Tuning a nanobody against Devosia flavodoxin

A glutamate stands out on one surface loop of flavodoxin from Devosia, a negative charge that follows a valine and a tryptophan at a site otherwise rich in arginine. This protein is our target, and the binder is a nanobody (VHH). Every structure and every change in binding described here is computed, not measured.

Target sequence: MATLVLFYSATGNTRKAATALAGALGAELCEITCSAYAKGFWGPFRKAYDVLAGRNPPVEIPEMADQVWEMIVLGSPVWGARPAPPIRSYLQRDGRHYARLAMFVTASGTSPKYPPGRAIEEMMILSRLPPQHTCIFTEAQINGPDFTAAITACADKMQPGL

Starting nanobody: QVQLVETGGGLVQPGGSLKLSCAASGSLSSNNRMGWYRQAPGKQRELVATMYRGRAYISEDSVKGRFTISRDNAKNTVYLQMNSLKPEDTAVYYCNALDFSPSPQEYWGQGTQVTVSS

Folding the sequences together gives this model.
Amino acid sequence: MATLVLFYSATGNTRKAATALAGALGAELCEITCSAYAKGFWGPFRKAYDVLAGRNPPVEIPEMADQVWEMIVLGSPVWGARPAPPIRSYLQRDGRHYARLAMFVTASGTSPKYPPGRAIEEMMILSRLPPQHTCIFTEAQINGPDFTAAITACADKMQPGL
Amino acid sequence: QVQLVETGGGLVQPGGSLKLSCAASGSLSSNNRMGWYRQAPGKQRELVATMYRGRAYISEDSVKGRFTISRDNAKNTVYLQMNSLKPEDTAVYYCNALDFSPSPQEYWGQGTQVTVSS
Repeated sequence: MATLVLFYSATGNTRKAATALAGALGAELCEITCSAYAKGFWGPFRKAYDVLAGRNPPVEIPEMADQVWEMIVLGSPVWGARPAPPIRSYLQRDGRHYARLAMFVTASGTSPKYPPGRAIEEMMILSRLPPQHTCIFTEAQINGPDFTAAITACADKMQPGL
Repeated sequence: QVQLVETGGGLVQPGGSLKLSCAASGSLSSNNRMGWYRQAPGKQRELVATMYRGRAYISEDSVKGRFTISRDNAKNTVYLQMNSLKPEDTAVYYCNALDFSPSPQEYWGQGTQVTVSS
């Protein structure tokens, strides 16, 4: 199946999970970037403001993401129980050159105050196309001995029905 | 070679209804997504609705409960029922198909004009 793992990553945890998931799925891999967040002293403050104010920054998305895909697997870090603003920017685009959408998020942990499942819920609402499968990876899973098992379990859920 | 042919466009008064049809000819595989886009004068083309393996997606911004997509898989034909039409629905409506076998391909129709005007 023609599958793309498309993701945004700030600190590398999401990139590590996306790379492993693409390998397990036999998928292509593509990173969304946001140069506004990479610039200088004010980048971290811009991130915080965009999260709190619900702002959607301009993003750089490689042309490969605009090719025709049967499935896109969309990955985001969780910031304050929300998807990263660059992923919200992607989901607001109207060109849908894919038929299926799966999702994963990466989070520092799980807490009652900022549950990572809320980020998935927001991504589902913004996509207006219910995802077939969702996964949550914690930082402990990404950096611990259970990483391969967590990735394999997620990839198995995302395999298409023939 | 797959060809998409739209029919059903035309001039209609505000509040009226139209049903668009798009028939796919040629070698469209059973693993495909069909749908509708529209482009109003001076605006970017926007997605209206899609159908993939019996699952419909309808743009909330463009339809607000007024448009319905349906499909006859035996005829490789997709329909867009448009009710309670408004002047802002005036656009060229394009049929689109994504065919995933044996390799991903995208097809576009020539478009059909929908005009909502007194």

Residues are numbered sequentially along each chain, without an antibody numbering scheme. The glutamate is the target's E70, and in the starting model the binder's N31, Y52 and R53 all reach it. Binder L98, F100, P104 and E106, in CDR3, gather around target V68. Binder R33 hydrogen-bonds to the backbone of target R96 and Y98, while binder Y57 and D61 lie by target R128. Each variant is made from the template, meaning the best design so far, and is compared with it.

1. F100L, in CDR3, is predicted to diminish binding. The template's phenylalanine rests against target V68, W69, E70 and A99, whereas the leucine variant cannot be placed on the target with confidence. Leucine is still hydrophobic, but it is smaller and has no flat face, so it probably covers this patch less well. The template keeps F100.

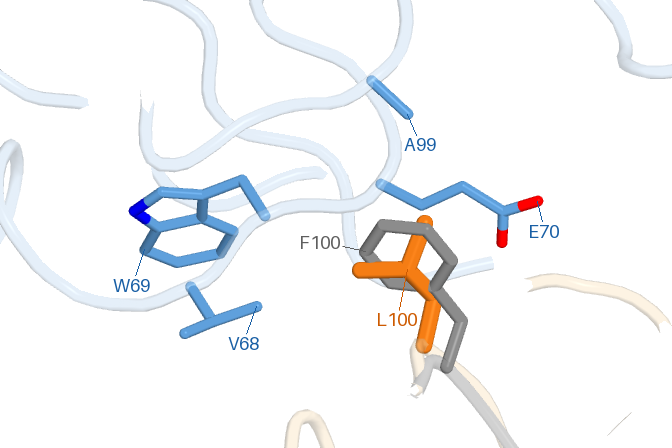
F100L is laid onto the earlier design's pose beside target V68, W69, E70 and A99, with the old side chain in gray, the new one in orange and the target's residues in blue. Each close-up shows one of several predicted models, with close polar atoms joined by dashes; the discussion ignores those that don't recur across predictions.

2. Q105R, also in CDR3, is expected to enhance affinity. The glutamine only grazes target V68, and the arginine does the same, so direct contacts do not explain the gain. A longer-range effect of the added positive charge is possible, as is a change in the loop's preferred shape. R105 joins the template.

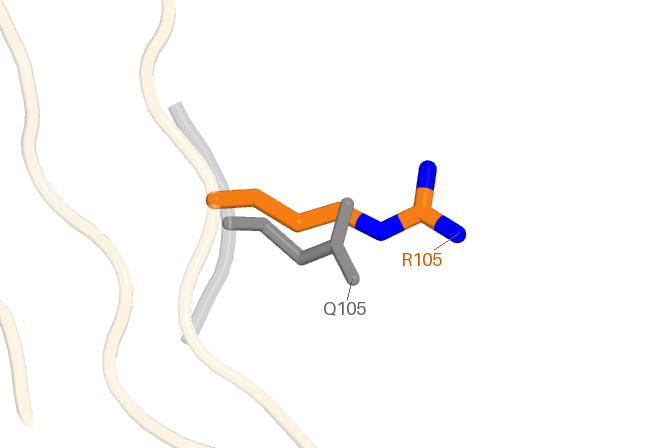
Q105R is shown in close-up, with no target residue near enough to be drawn.

3. With Y52F, in CDR2, predicted binding diminishes sharply. The tyrosine hydrogen-bonds to target E70 and lies against E70, A99 and R100 of the target; with phenylalanine, no reliable complex emerges. Only the hydroxyl is removed, which makes this a clean comparison. It suggests that the ring alone is insufficient and that the glutamate needs a hydrogen-bond donor at just this spot. Y52 stays.

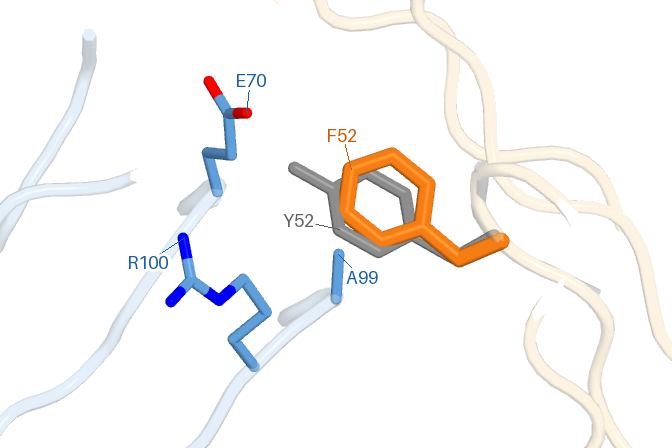
Y52F is shown with target E70, A99 and R100.

4. L98Y, in CDR3, is expected to reduce affinity greatly. The binder's leucine nestles among target V68, H97 and Y98, and the variant has no well-defined binding position. A likely reading is that this space suits a compact aliphatic group and cannot take a long, rigid ring with a polar tip. The leucine is retained.

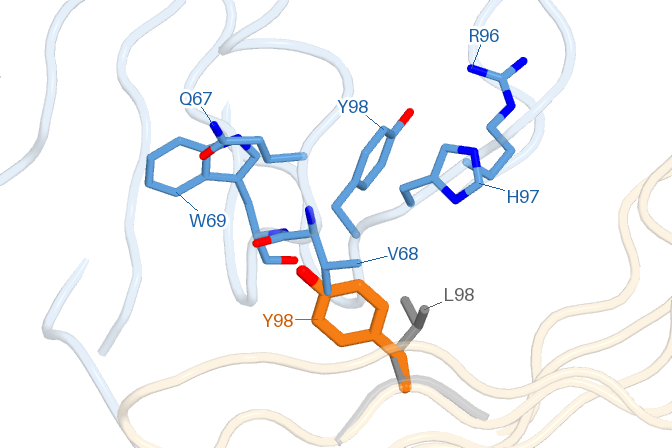
L98Y is overlaid on the earlier design's pose, among target Q67, V68, W69, R96, H97 and Y98.

5. R55Y, in CDR2, is predicted to diminish binding. The arginine makes only glancing contact with target Q132, yet with tyrosine the placement of the whole binder becomes uncertain. So small a contact hardly accounts for that. Perhaps an aromatic ring sits awkwardly in this part of the loop. The template is unchanged.

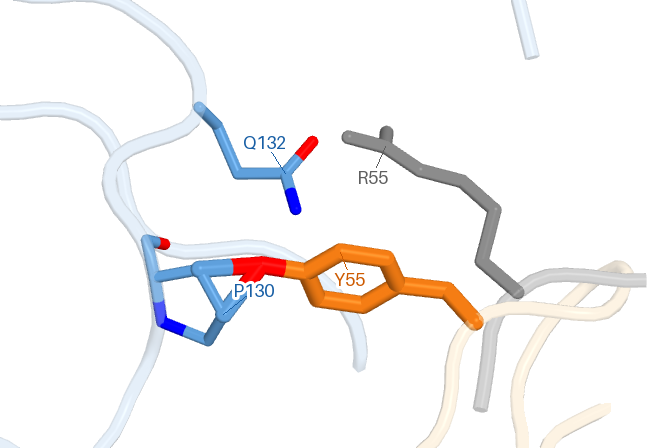
R55Y appears with target P130 and Q132.

6. Together, R33W + L98W, in CDR1 and CDR3, are expected to bring a large reduction in affinity. In the template, R33 hydrogen-bonds to the backbone of target R96 and Y98 and touches A99, while binder L98 fills the space by target V68, H97 and Y98. The double variant finds no convincing fit. Tryptophan cannot reproduce arginine's fan of hydrogen-bond donors, and at position 98 it may repeat the crowding suspected with tyrosine. Either could be responsible, and neither substitution is kept.

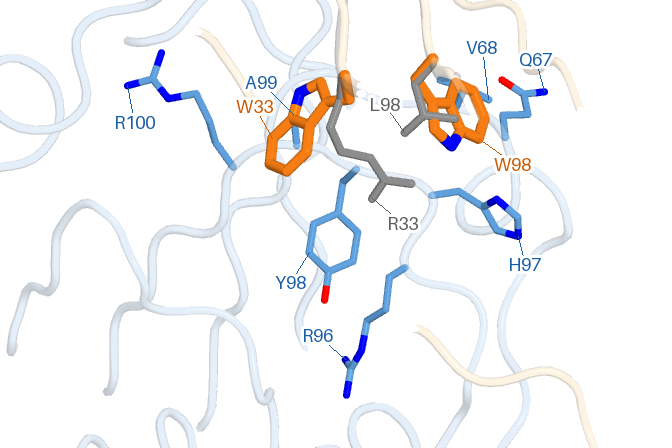
L98W and R33W are laid onto the earlier design's pose, with target Q67, V68 and R96 through R100.

7. R53V + P104L, in CDR2 and CDR3, are predicted to diminish binding severely. The template's R53 forms a salt bridge with target E70, and it also touches target L162 and hydrogen-bonds to its backbone. Binder P104 sits against target A2 and V68. With both replaced, the complex cannot be modelled with confidence. The pair removes a charge from one loop and a backbone constraint from another, and this result cannot separate the two effects. Both substitutions are dropped.

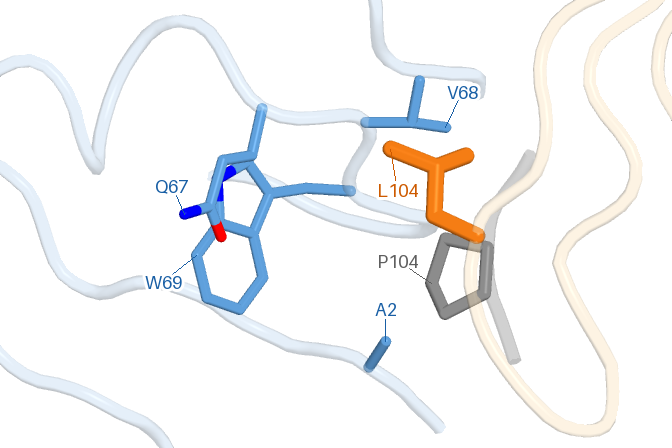
P104L is superimposed on the earlier design's pose, near target A2, Q67, V68 and W69.

8. R53Y, on its own, is expected to reduce affinity. The arginine's links to target E70 and L162 give way to an uncertain binding arrangement. It is tempting to blame the lost salt bridge, but a substitution always adds something as well as taking something away. Here it adds a stiff, bulky ring, which may fit poorly between those two target residues. The template keeps R53.

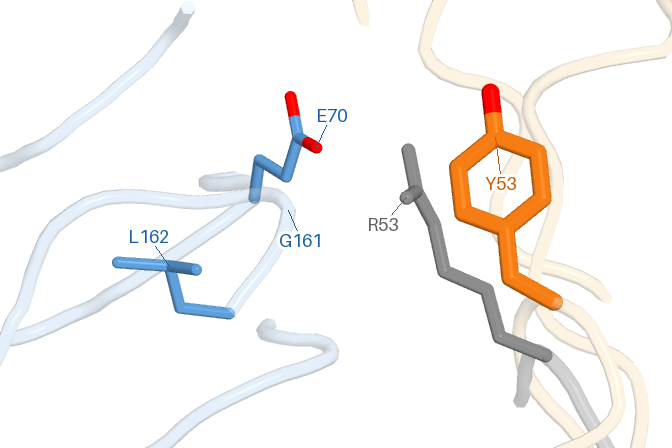
R53Y is shown with target E70, G161 and L162.

9. For P104A, the prediction is greatly diminished binding. The proline's contacts with target A2 and V68 have no dependable counterpart in the variant. Alanine is too small to make crowding a likely cause. More plausibly, proline both supplies a nonpolar surface and holds CDR3 in a useful shape, which could also contribute to the loss with R53V + P104L. P104 remains.

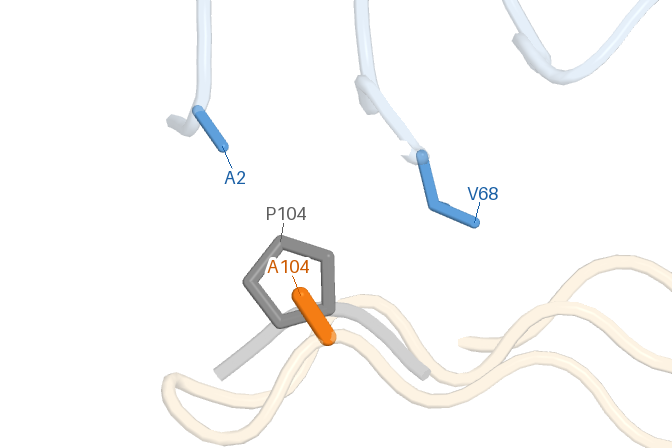
P104A is laid onto the earlier design's pose next to target A2 and V68.

10. R55T is predicted to boost binding. The arginine's faint touch on target Q132 disappears, and threonine makes no lasting contact of its own, so the interface offers no direct explanation. Set beside R55Y, the result suggests that a small polar residue suits this part of CDR2 better than a large one. T55 is carried forward alongside R105.

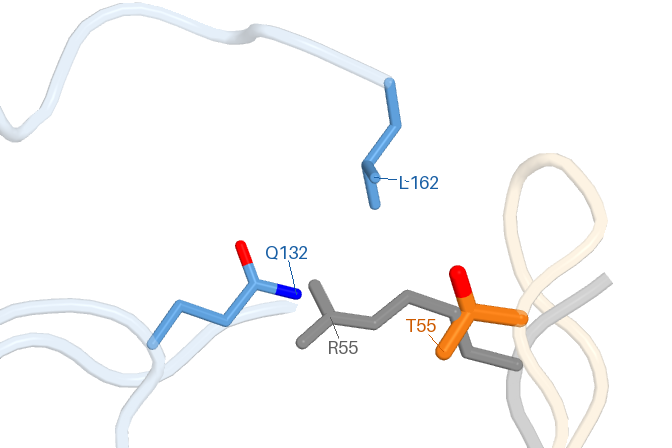
R55T is shown with target Q132 and L162.

11. Y52H is expected to reduce affinity steeply. The tyrosine's hydrogen bond to target E70 and its packing against target E70, A99 and R100 are replaced by no trustworthy arrangement. Histidine is aromatic and can donate a hydrogen bond, but its donor lies closer to the backbone than tyrosine's hydroxyl. Together with Y52F, this implies that reach matters as well as chemistry. The tyrosine stays.

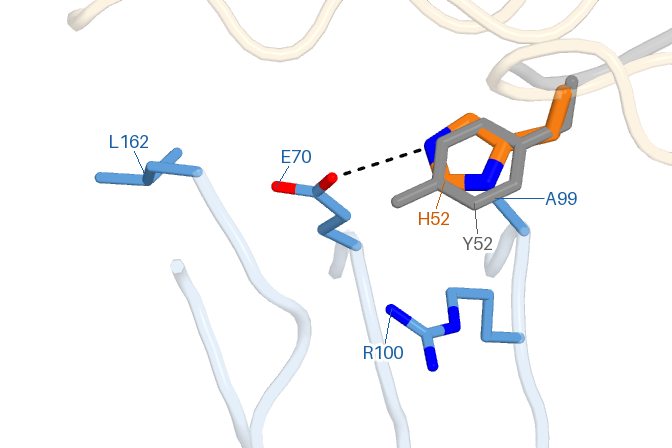
Y52H appears among target E70, A99, R100 and L162.

12. Combining R33L + Y57V, in CDR1 and CDR2, is predicted to diminish binding greatly. R33 normally bonds to the backbone of target R96 and Y98. Binder Y57 hydrogen-bonds to the backbone of target R128 and lies along R128, L129 and P130. The variant has no clear position on the target, and neither new side chain can form a hydrogen bond. Both variants that replace R33 fare badly, which hints at its importance, but each carries a second substitution. The template stands.

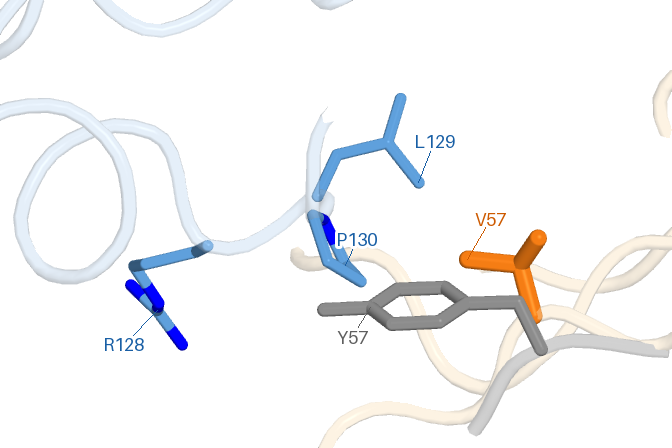
Y57V is overlaid on the earlier design's pose beside target R128, L129 and P130.

13. R53L is expected to leave affinity essentially unchanged. The salt bridge to target E70 and the hydrogen bond to the backbone of target L162 both vanish, and leucine forms no persistent contact in their place. These interactions therefore seem to add little overall, as often happens with exposed charges that water can satisfy equally well. With no gain to carry forward, R53 remains.

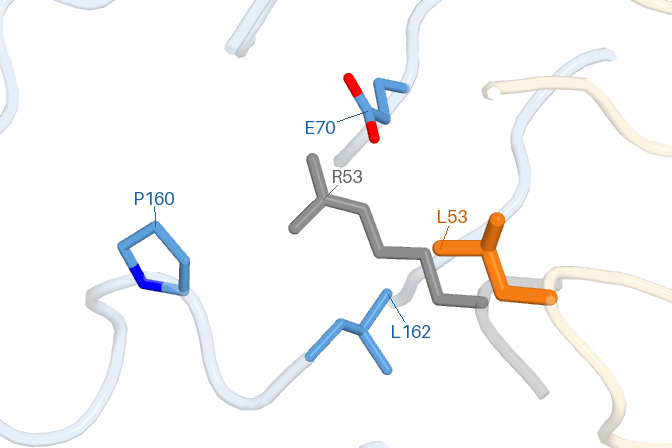
R53L is shown with target E70, P160 and L162.

14. R53Y, now on the template containing T55, is predicted to diminish binding sharply. Once again the arginine's bonds to target E70 and L162 give way to a poorly defined complex. Since leucine gives up the same bonds at no evident cost, the tyrosine itself is the likelier problem, perhaps through its bulk and rigidity. It is not adopted.

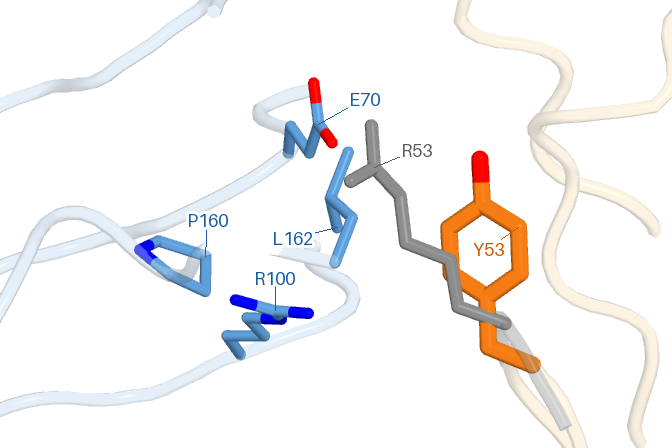
R53Y is shown with target E70, R100, P160 and L162.

15. Y57D is expected to enhance affinity. The tyrosine's hydrogen bond to the backbone of target R128 and its packing on R128 and P130 are lost, leaving the aspartate touching only target L129. The shrinking contact does not explain the gain. One possibility is that a negative charge suits the neighborhood of target R96 and R128, although the aspartate forms no salt bridge in the model. The ring is evidently not required, which shifts suspicion in R33L + Y57V toward R33L without clearing valine. D57 enters the template.

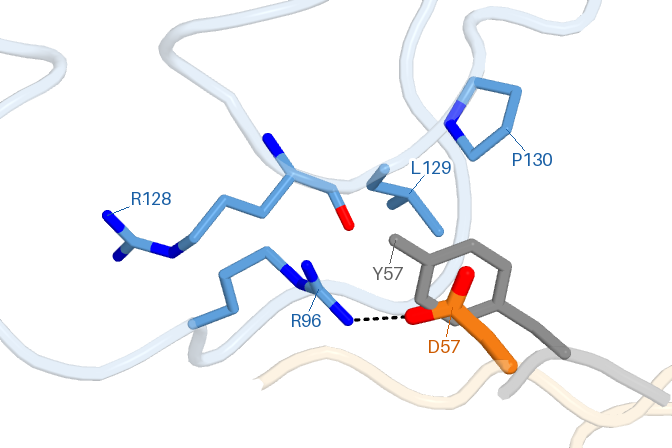
Y57D is shown with target R96, R128, L129 and P130.

16. With Y52K, a large reduction in affinity is expected. The tyrosine bonds to target E70 and rests on target A99 and R100, while the lysine variant settles into no credible complex. Lysine might seem a natural partner for a glutamate, but it is flexible, lacks a ring and would bring positive charge near target R100. Phenylalanine, histidine and lysine each offer only part of what tyrosine apparently provides. Y52 is kept.

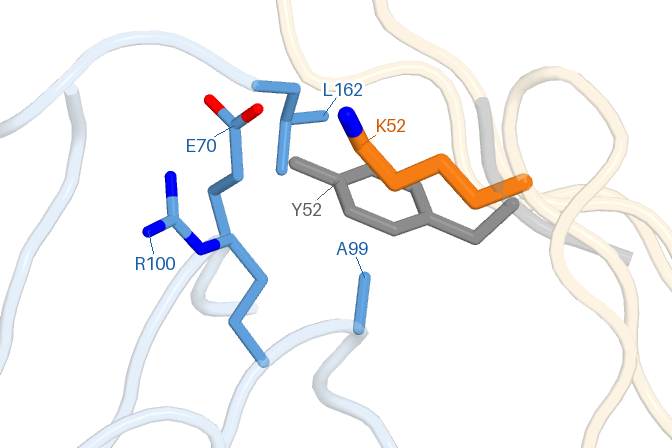
Y52K is laid onto the earlier design's pose among target E70, A99, R100 and L162.

17. S101E + E106K, both in CDR3, are predicted to boost binding. The serine has no regular target contact, and the glutamate replacing it lies near target E70, a pairing of like charges that would ordinarily be unfavorable. At position 106, a hydrogen bond to target H97 is exchanged for lysine packing against target V68 and H97. Framework residue Y37 of the binder also gains a hydrogen bond to the backbone of target G95. The new packing and a small shift in seating may outweigh the repulsion, but neither substitution can be credited alone. Both are carried forward.

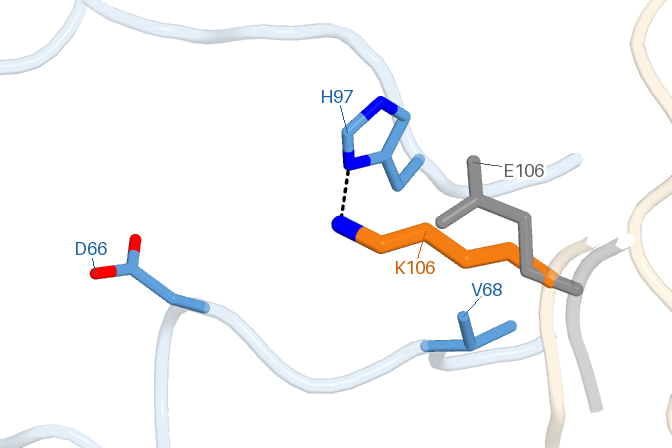
E106K is shown with target D66, V68 and H97.

The best design overall carries R55T + Y57D + S101E + Q105R + E106K. It is predicted to bind far better than the starting nanobody, though its modelled interface is only moderately certain.

Final nanobody: QVQLVETGGGLVQPGGSLKLSCAASGSLSSNNRMGWYRQAPGKQRELVATMYRGTADISEDSVKGRFTISRDNAKNTVYLQMNSLKPEDTAVYYCNALDFEPSPRKYWGQGTQVTVSS

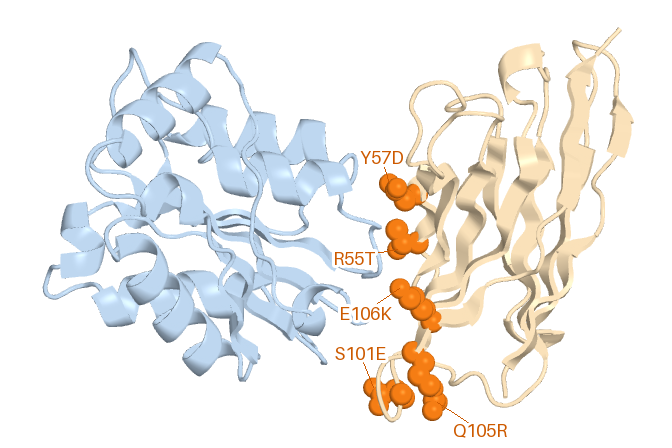
The whole final complex is shown with the target in pale blue, the binder in pale orange and the side chains that differ from the start as orange spheres.

The predictions favor preserving the binder's central contacts with target V68 to E70 and R96 to R100. Position 52 wants tyrosine, with a ring to lie on target A99 and R100 and a hydroxyl that reaches E70. Around target V68, the preferred binder residues are a compact leucine at 98, an aromatic phenylalanine at 100 and a proline at 104. Binder R33, which bonds to the target backbone, is best retained, although it is never tested alone. In the final model, binder N31 also bonds to target E70, and the framework contributes through Y37 and L47 by target R96 and a salt bridge from E60 to target R128.

The room for predicted improvement lies around this core: a small polar residue at binder position 55, aspartate at 57, arginine at 105, and lysine at 106 together with glutamate at 101. Position 53 accepts arginine or leucine, so its salt bridge appears optional. The predictions argue against tyrosine at binder positions 53, 55 and 98, and against trimming or swapping the closely fitted side chains at 52, 100 and 104.